# Editing a nanobody against FliW

A tryptophan sits on one of the strands that form this site on FliW, a flagellar assembly factor from Nitrospinota. Other hydrophobic side chains lie nearby, and the surrounding loops carry arginines and a histidine. Every structure here was predicted, and every effect on binding was a computational judgment of the interface, never a measurement.

Target: MRVDTSRFGTLEISEKEIIRFPEGLYGFEKETEFTLLPFNPNVESPMEWMQSLKSSHLAFVITDPFLYLPDYKLKLSEEDKKIVELSSEDHFLTRAIVTIPENYAEMTANLIAPLIINKEKAIAKQFVLTNMDYDTRHYLLPEEMRNAPASVH

Starting nanobody: QVQLQESGGGLVQAGGSLRLSCAASGSTSSIYAMGWYRQAPGKEREFVAGIDNDGSTAYADSVKGRFTISRDNDTVYLQMNSLKPEDTAVYYCAATSNRGATGIGEADYWGQGTQVTVSS

Computed backbone of the complex, before any changes:
């Protein structure tokens, strides 16, 4: 299918590239279909764009929080697993929505409400984790990298 | 802290035009993108148009070709042509500092709104 986007031009999307969020995202409950795009097509990056297929103007930056925070903890209820139709043979992806301020070193991710994507069935949901002390704007880079002195040479 | 002030709303006949303005004041250097949402009675607030610091624009499908967003420093304009009764809504100016979303995404700041009424 062909999809116009405001930032990425016209995309050619196959059915297998569609990720379905039956309940949308928090604050965007009617946005139920997305596709993933490279953050930069010329440079490998842990960041991806998640482009809405229903709203040509809407995309979010996402990343795998485990790449930045190896100790990140994720607990899903059995009810939550049924929502994304996880069987014993299915694999899932974990993603978090990223906020990128003017100083990129201060980028944050929403760790309290990760995205869980069933890799085989392309069904996903944004979950609010319980019993975890995470934040909607958790820094991805350690403090020393955020406070590095200005480059001199 | 950023304050947003809308102006230019009013009553217009179908097929007519209006130009909305939104002036940002306060800590405006942190603003990455500005734009417009609208909300009709009994409906959810919906995105209309946005413009970022690079001059990139985005439009809702329902307004493409009829509405044009532009920016002059800290003031954003929405030129609304070929207005239809379904364009009747309160129009809200919005702004964000988040460079990791398009279409203003999660707006950090909101104006109080200006009424646009399109009569048939």

Numbering ran sequentially along each chain, without an antibody scheme. At the start, binder N98, R99, G100 and T102 in CDR3 hydrogen-bonded to the target backbone, while binder F47 and A58 rested against target H57. Each candidate edited the baseline, the best design up to that point.

## S to N at position 56, E to G at position 106

Adding these edits was predicted to tighten binding. In CDR2, binder S56 had made no steady contact, whereas N56 grazed target R7. In CDR3, E106 had brushed target F28 and R137, and G106 brushed only F28. Removing a charge beside an aromatic ring may have helped, but neither edit was isolated. Both entered the baseline.

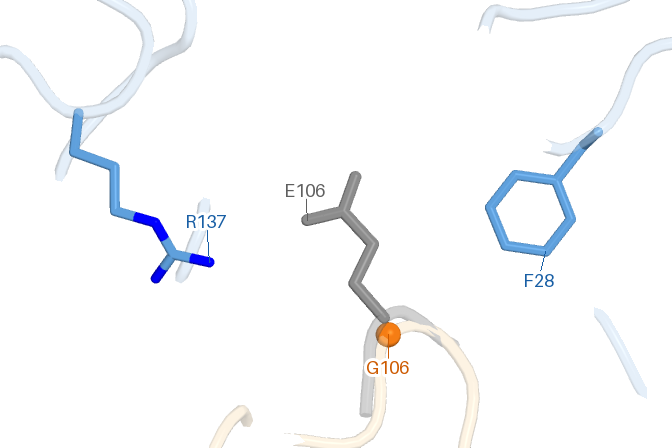
E to G at position 106 near target F28 and R137, with the old side chain gray, the new one orange and target residues blue. Throughout, dashed lines are the polar contacts of just the one model drawn; a bond that most other predictions lack is treated as absent in the text.

## T to S at position 57, G to F at position 105

This pair boosted predicted affinity. Binder position 57 grazed target S6 before and after. G105 had only skimmed target L58, but F105 settled against target F28, L58, F60 and I97. Covering that hydrophobic patch was the likelier source of the gain, although binder Y32 lost a hydrogen bond to target R7 and binder T102 eased off target W49. Both edits were carried forward.

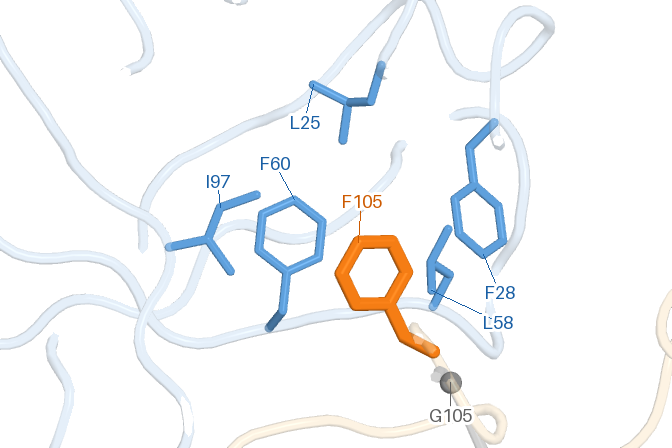
G to F at position 105, with target L25, F28, L58, F60 and I97.

## S to N at position 29, R to K at position 99

Here two conservative edits were examined, and predicted binding fell sharply. Binder S29 in CDR1 had brushed target E102. Binder R99 had lain along target I100, P101 and E102, sharing a backbone hydrogen bond with I100. The candidate could not be docked reliably. Lysine keeps the charge but lacks arginine's flat guanidinium group, which may have mattered, though either edit could have been responsible.

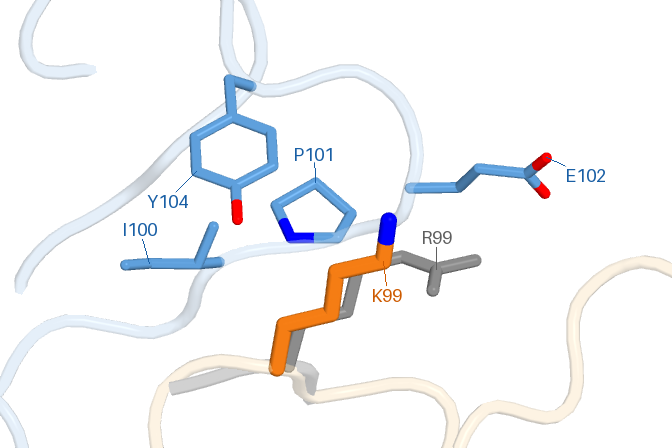
R to K at position 99, with target I100, P101, E102 and Y104.

## S to T at position 97, G to L at position 100

When these edits were modeled, the complex was strongly destabilized, and its arrangement became uncertain. Binder S97 had lightly touched target I100 and P101, and binder G100 had made a backbone hydrogen bond with target V61. Glycine permits a close approach that leucine might obstruct, but the threonine could not be ruled out.

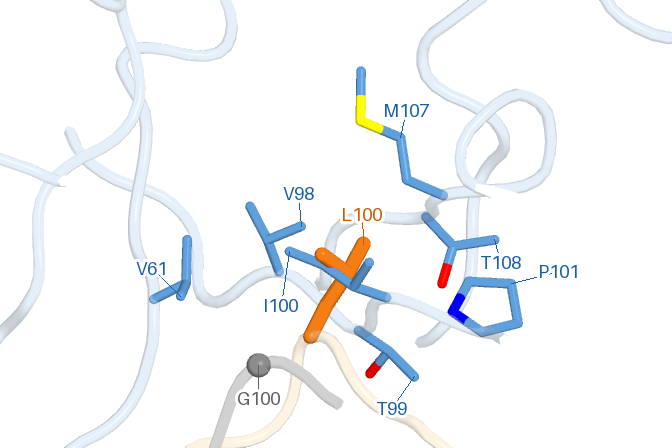
G to L at position 100, laid onto the earlier design's pose, with target V61, V98, T99, I100, P101, M107 and T108.

## R to L at position 99, G to I at position 100

These edits were expected to make binding far weaker. They replaced the residues bonded to the backbone of target I100 and V61, and no dependable complex emerged. Branched hydrophobic side chains perhaps fitted poorly where the two backbones met. The baseline stood.

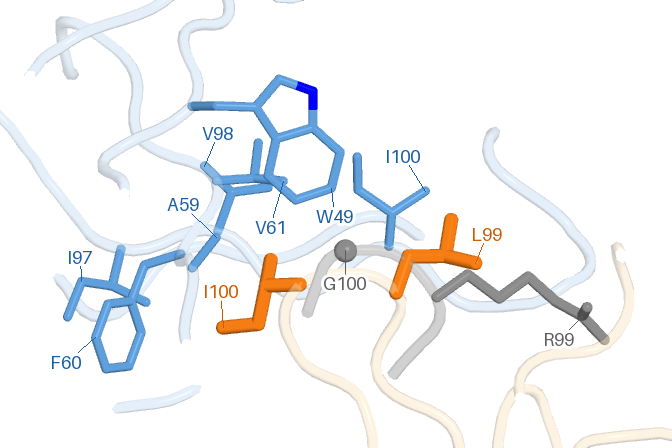
R to L at position 99 and G to I at position 100, with target W49, A59, F60, V61, I97, V98 and I100.

## A to V at position 101

This edit compromised predicted affinity. Binder A101 had grazed target W49, A59 and F60, and valine pressed more firmly on F60. Binder Y32 gained a hydrogen bond and D52 a salt bridge to target R7, and binder T102 regained target W49. However, binder G103 lost its backbone bond to target H57, binder R99 eased off target P101, and binder F105 off target F60. The extra bulk apparently displaced the loop, so alanine stayed.

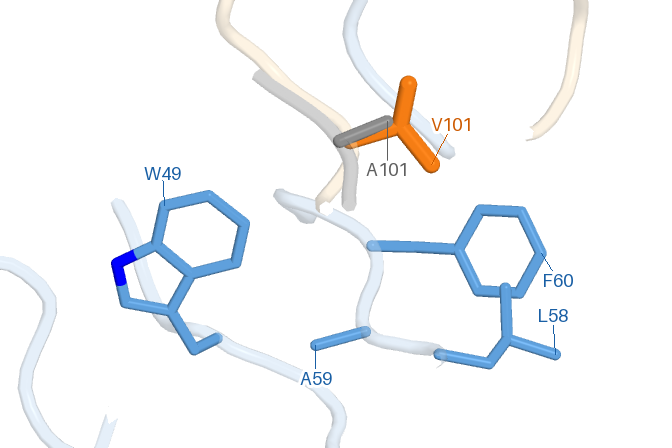
A to V at position 101, with target W49, L58, A59 and F60.

## T to V at position 102, F to A at position 105

Here both CDR3 edits were examined together, and modeled binding was diminished. Binder V102 lay against target R7, F8, W49, H57 and A59 and kept the backbone-to-backbone bond with A59. Lacking a hydroxyl, it lost threonine's side-chain bonds to the backbone of H57 and A59. Binder A105 only skimmed the hydrophobic patch, and binder R99 loosened from target P101. Either edit could have explained the drop.

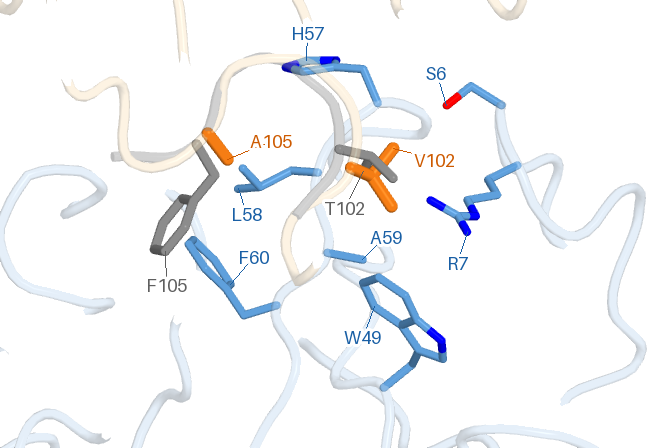
T to V at position 102 and F to A at position 105, with target S6, R7, W49, H57, L58, A59 and F60.

## A to S at position 101

When serine was modeled here, the complex was destabilized. It still grazed target W49 and A59 but no longer F60, and binder G103 again lost its bond to target H57. Together with the valine result, this suggested that the position tolerated little beyond a methyl group.

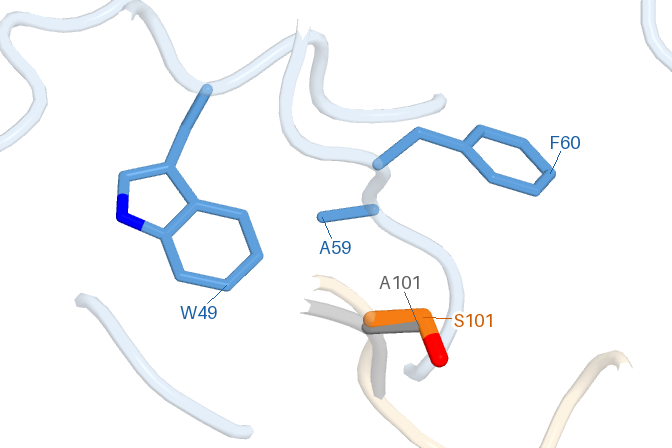
A to S at position 101, with target W49, A59 and F60.

## D to N at position 52, F to G at position 105

Adding this pair was predicted to weaken binding greatly, leaving no trustworthy placement. Binder D52 in CDR2 had held no steady contact, while F105 had covered the hydrophobic patch. Losing that cover was a plausible cause, but earlier designs had docked with G105, so the edit at 52 may have contributed.

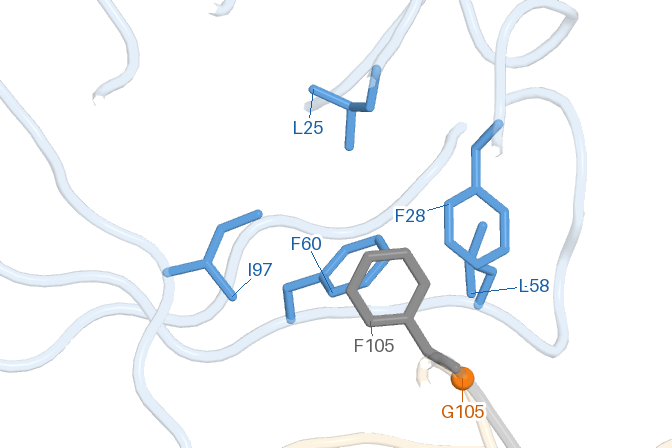
F to G at position 105, with target L25, F28, L58, F60 and I97.

## D to S at position 108

This edit severely compromised predicted affinity, and the nanobody could not be placed with confidence. Binder D108 in CDR3 had formed a salt bridge with target R137, which neutral serine cannot make. That charge pair probably anchored the end of the loop, and the aspartate was retained.

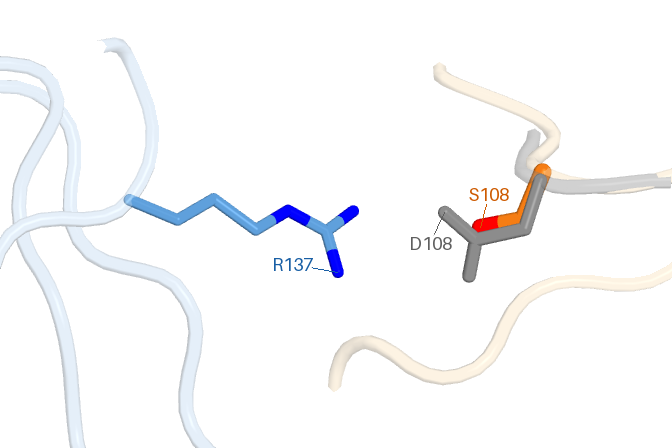
D to S at position 108, laid onto the earlier design's pose, with target R137.

## F to P at position 105

Here proline was examined, and predicted binding was enhanced. Binder P105 kept close contact with target F28, L58 and F60 but gave up I97, while binder T102 returned to target W49. The compact ring may have covered enough of the patch while stiffening the loop. This candidate became the baseline.

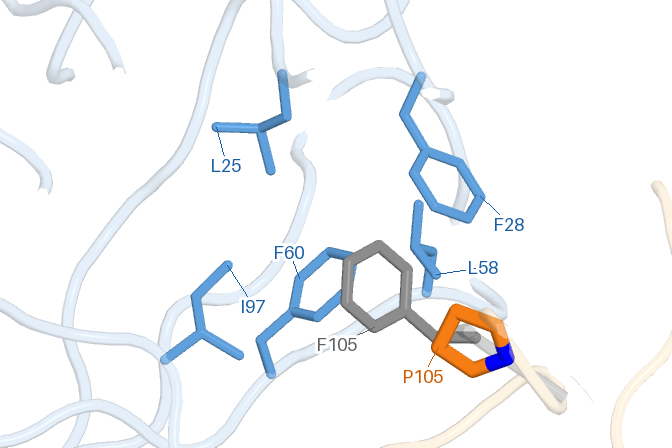
F to P at position 105, with target L25, F28, L58, F60 and I97.

## A to V at position 101, with P105 in place

When valine was modeled on the new baseline, the complex was strongly destabilized. Like alanine, it only brushed target W49, A59 and F60, so the contacts did not explain the drop. Alanine was kept.

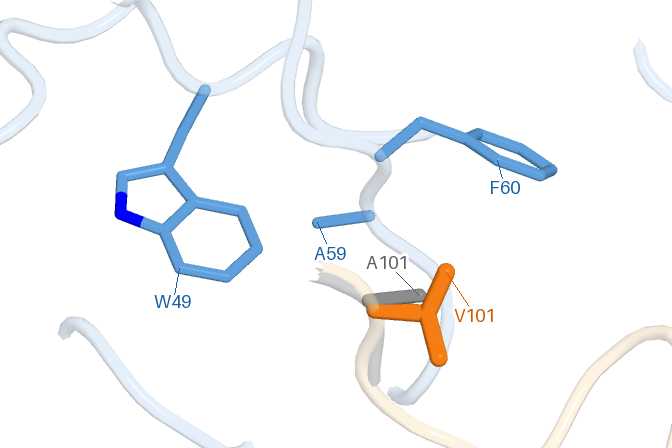
A to V at position 101, with target W49, A59 and F60.

## S to T at position 57, A to V at position 101

These edits were expected to make binding much weaker. Binder T57 still grazed target S6, binder V101 kept alanine's light contacts, and binder R99 gained contact with target Y104. None of this accounted for the loss, but valine alone had already done similar damage.

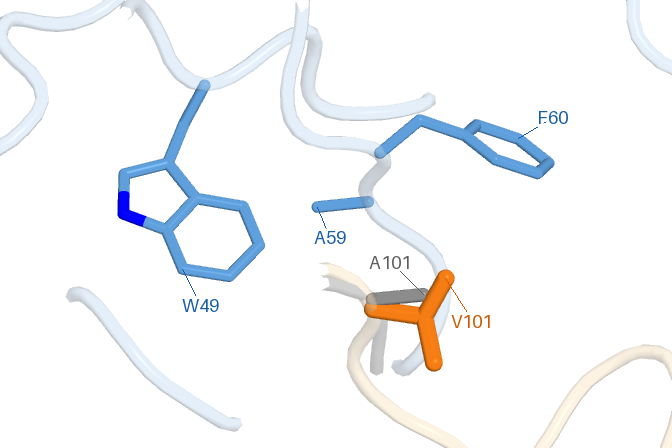
A to V at position 101, with target W49, A59 and F60.

## Y to I at position 32, G to S at position 100

This pair cut predicted affinity steeply and gave no reliable complex. Binder Y32 in CDR1 had brushed target R7, and binder G100 had bonded to target V61. Even a small side chain at 100 may have crowded that backbone pairing, though the edit at 32 confounded the result.

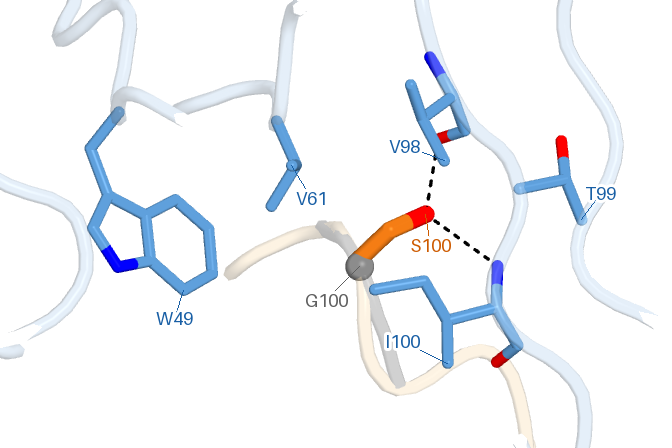
G to S at position 100, with target W49, V61, V98, T99 and I100.

## A to V at position 101, T to V at position 102

Here adjacent valines were examined, and computed binding was greatly diminished. Binder V101 grazed target R7, W49 and A59, losing F60. Binder V102 lay against target R7, W49, H57 and A59, again without the hydroxyl's bonds. Since V101 alone had fared similarly, the cost of V102 remained unclear. The baseline stood.

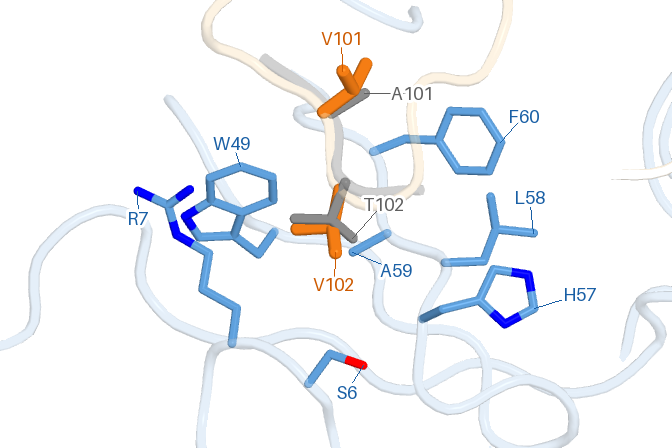
A to V at position 101 and T to V at position 102, with target S6, R7, W49, H57, L58, A59 and F60.

## What the predictions favored

The best design was the candidate that introduced P105, and it also carried N56, S57 and G106. Its interface was confidently modeled, and its predicted binding was far better than the starting nanobody's.

Final nanobody: QVQLQESGGGLVQAGGSLRLSCAASGSTSSIYAMGWYRQAPGKEREFVAGIDNDGNSAYADSVKGRFTISRDNDTVYLQMNSLKPEDTAVYYCAATSNRGATGIPGADYWGQGTQVTVSS

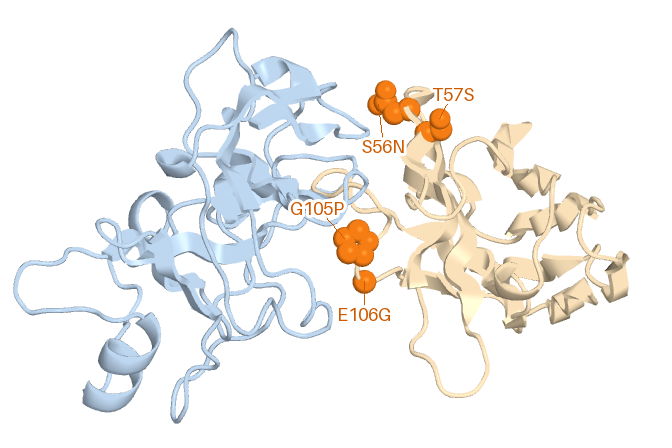
The final complex, with the target pale blue, the binder pale orange and side chains differing from the start as orange spheres.

The predictions favored a CDR3 that paired with the target's backbone: binder N98 and R99 with target I100, binder G100 with target V61, binder T102 with target H57 and A59, and binder G103 with target H57. Outside that loop, binder F47 and A58 rested on target H57, and framework D61 and K64 hydrogen-bonded to target S56, though none of these four was varied.

Single edits gave the clearest preferences: an acidic side chain at binder 108 for target R137, alanine at 101 beside target W49, and a nonpolar ring at 105, proline over phenylalanine, against target F28, L58 and F60. Paired edits suggested, less firmly, keeping arginine at 99, glycine at 100 and threonine's hydroxyl at 102. The changes to avoid were neutralizing 108, adding bulk or polarity at 101 and, probably, placing any side chain at 100 or stripping the ring from 105.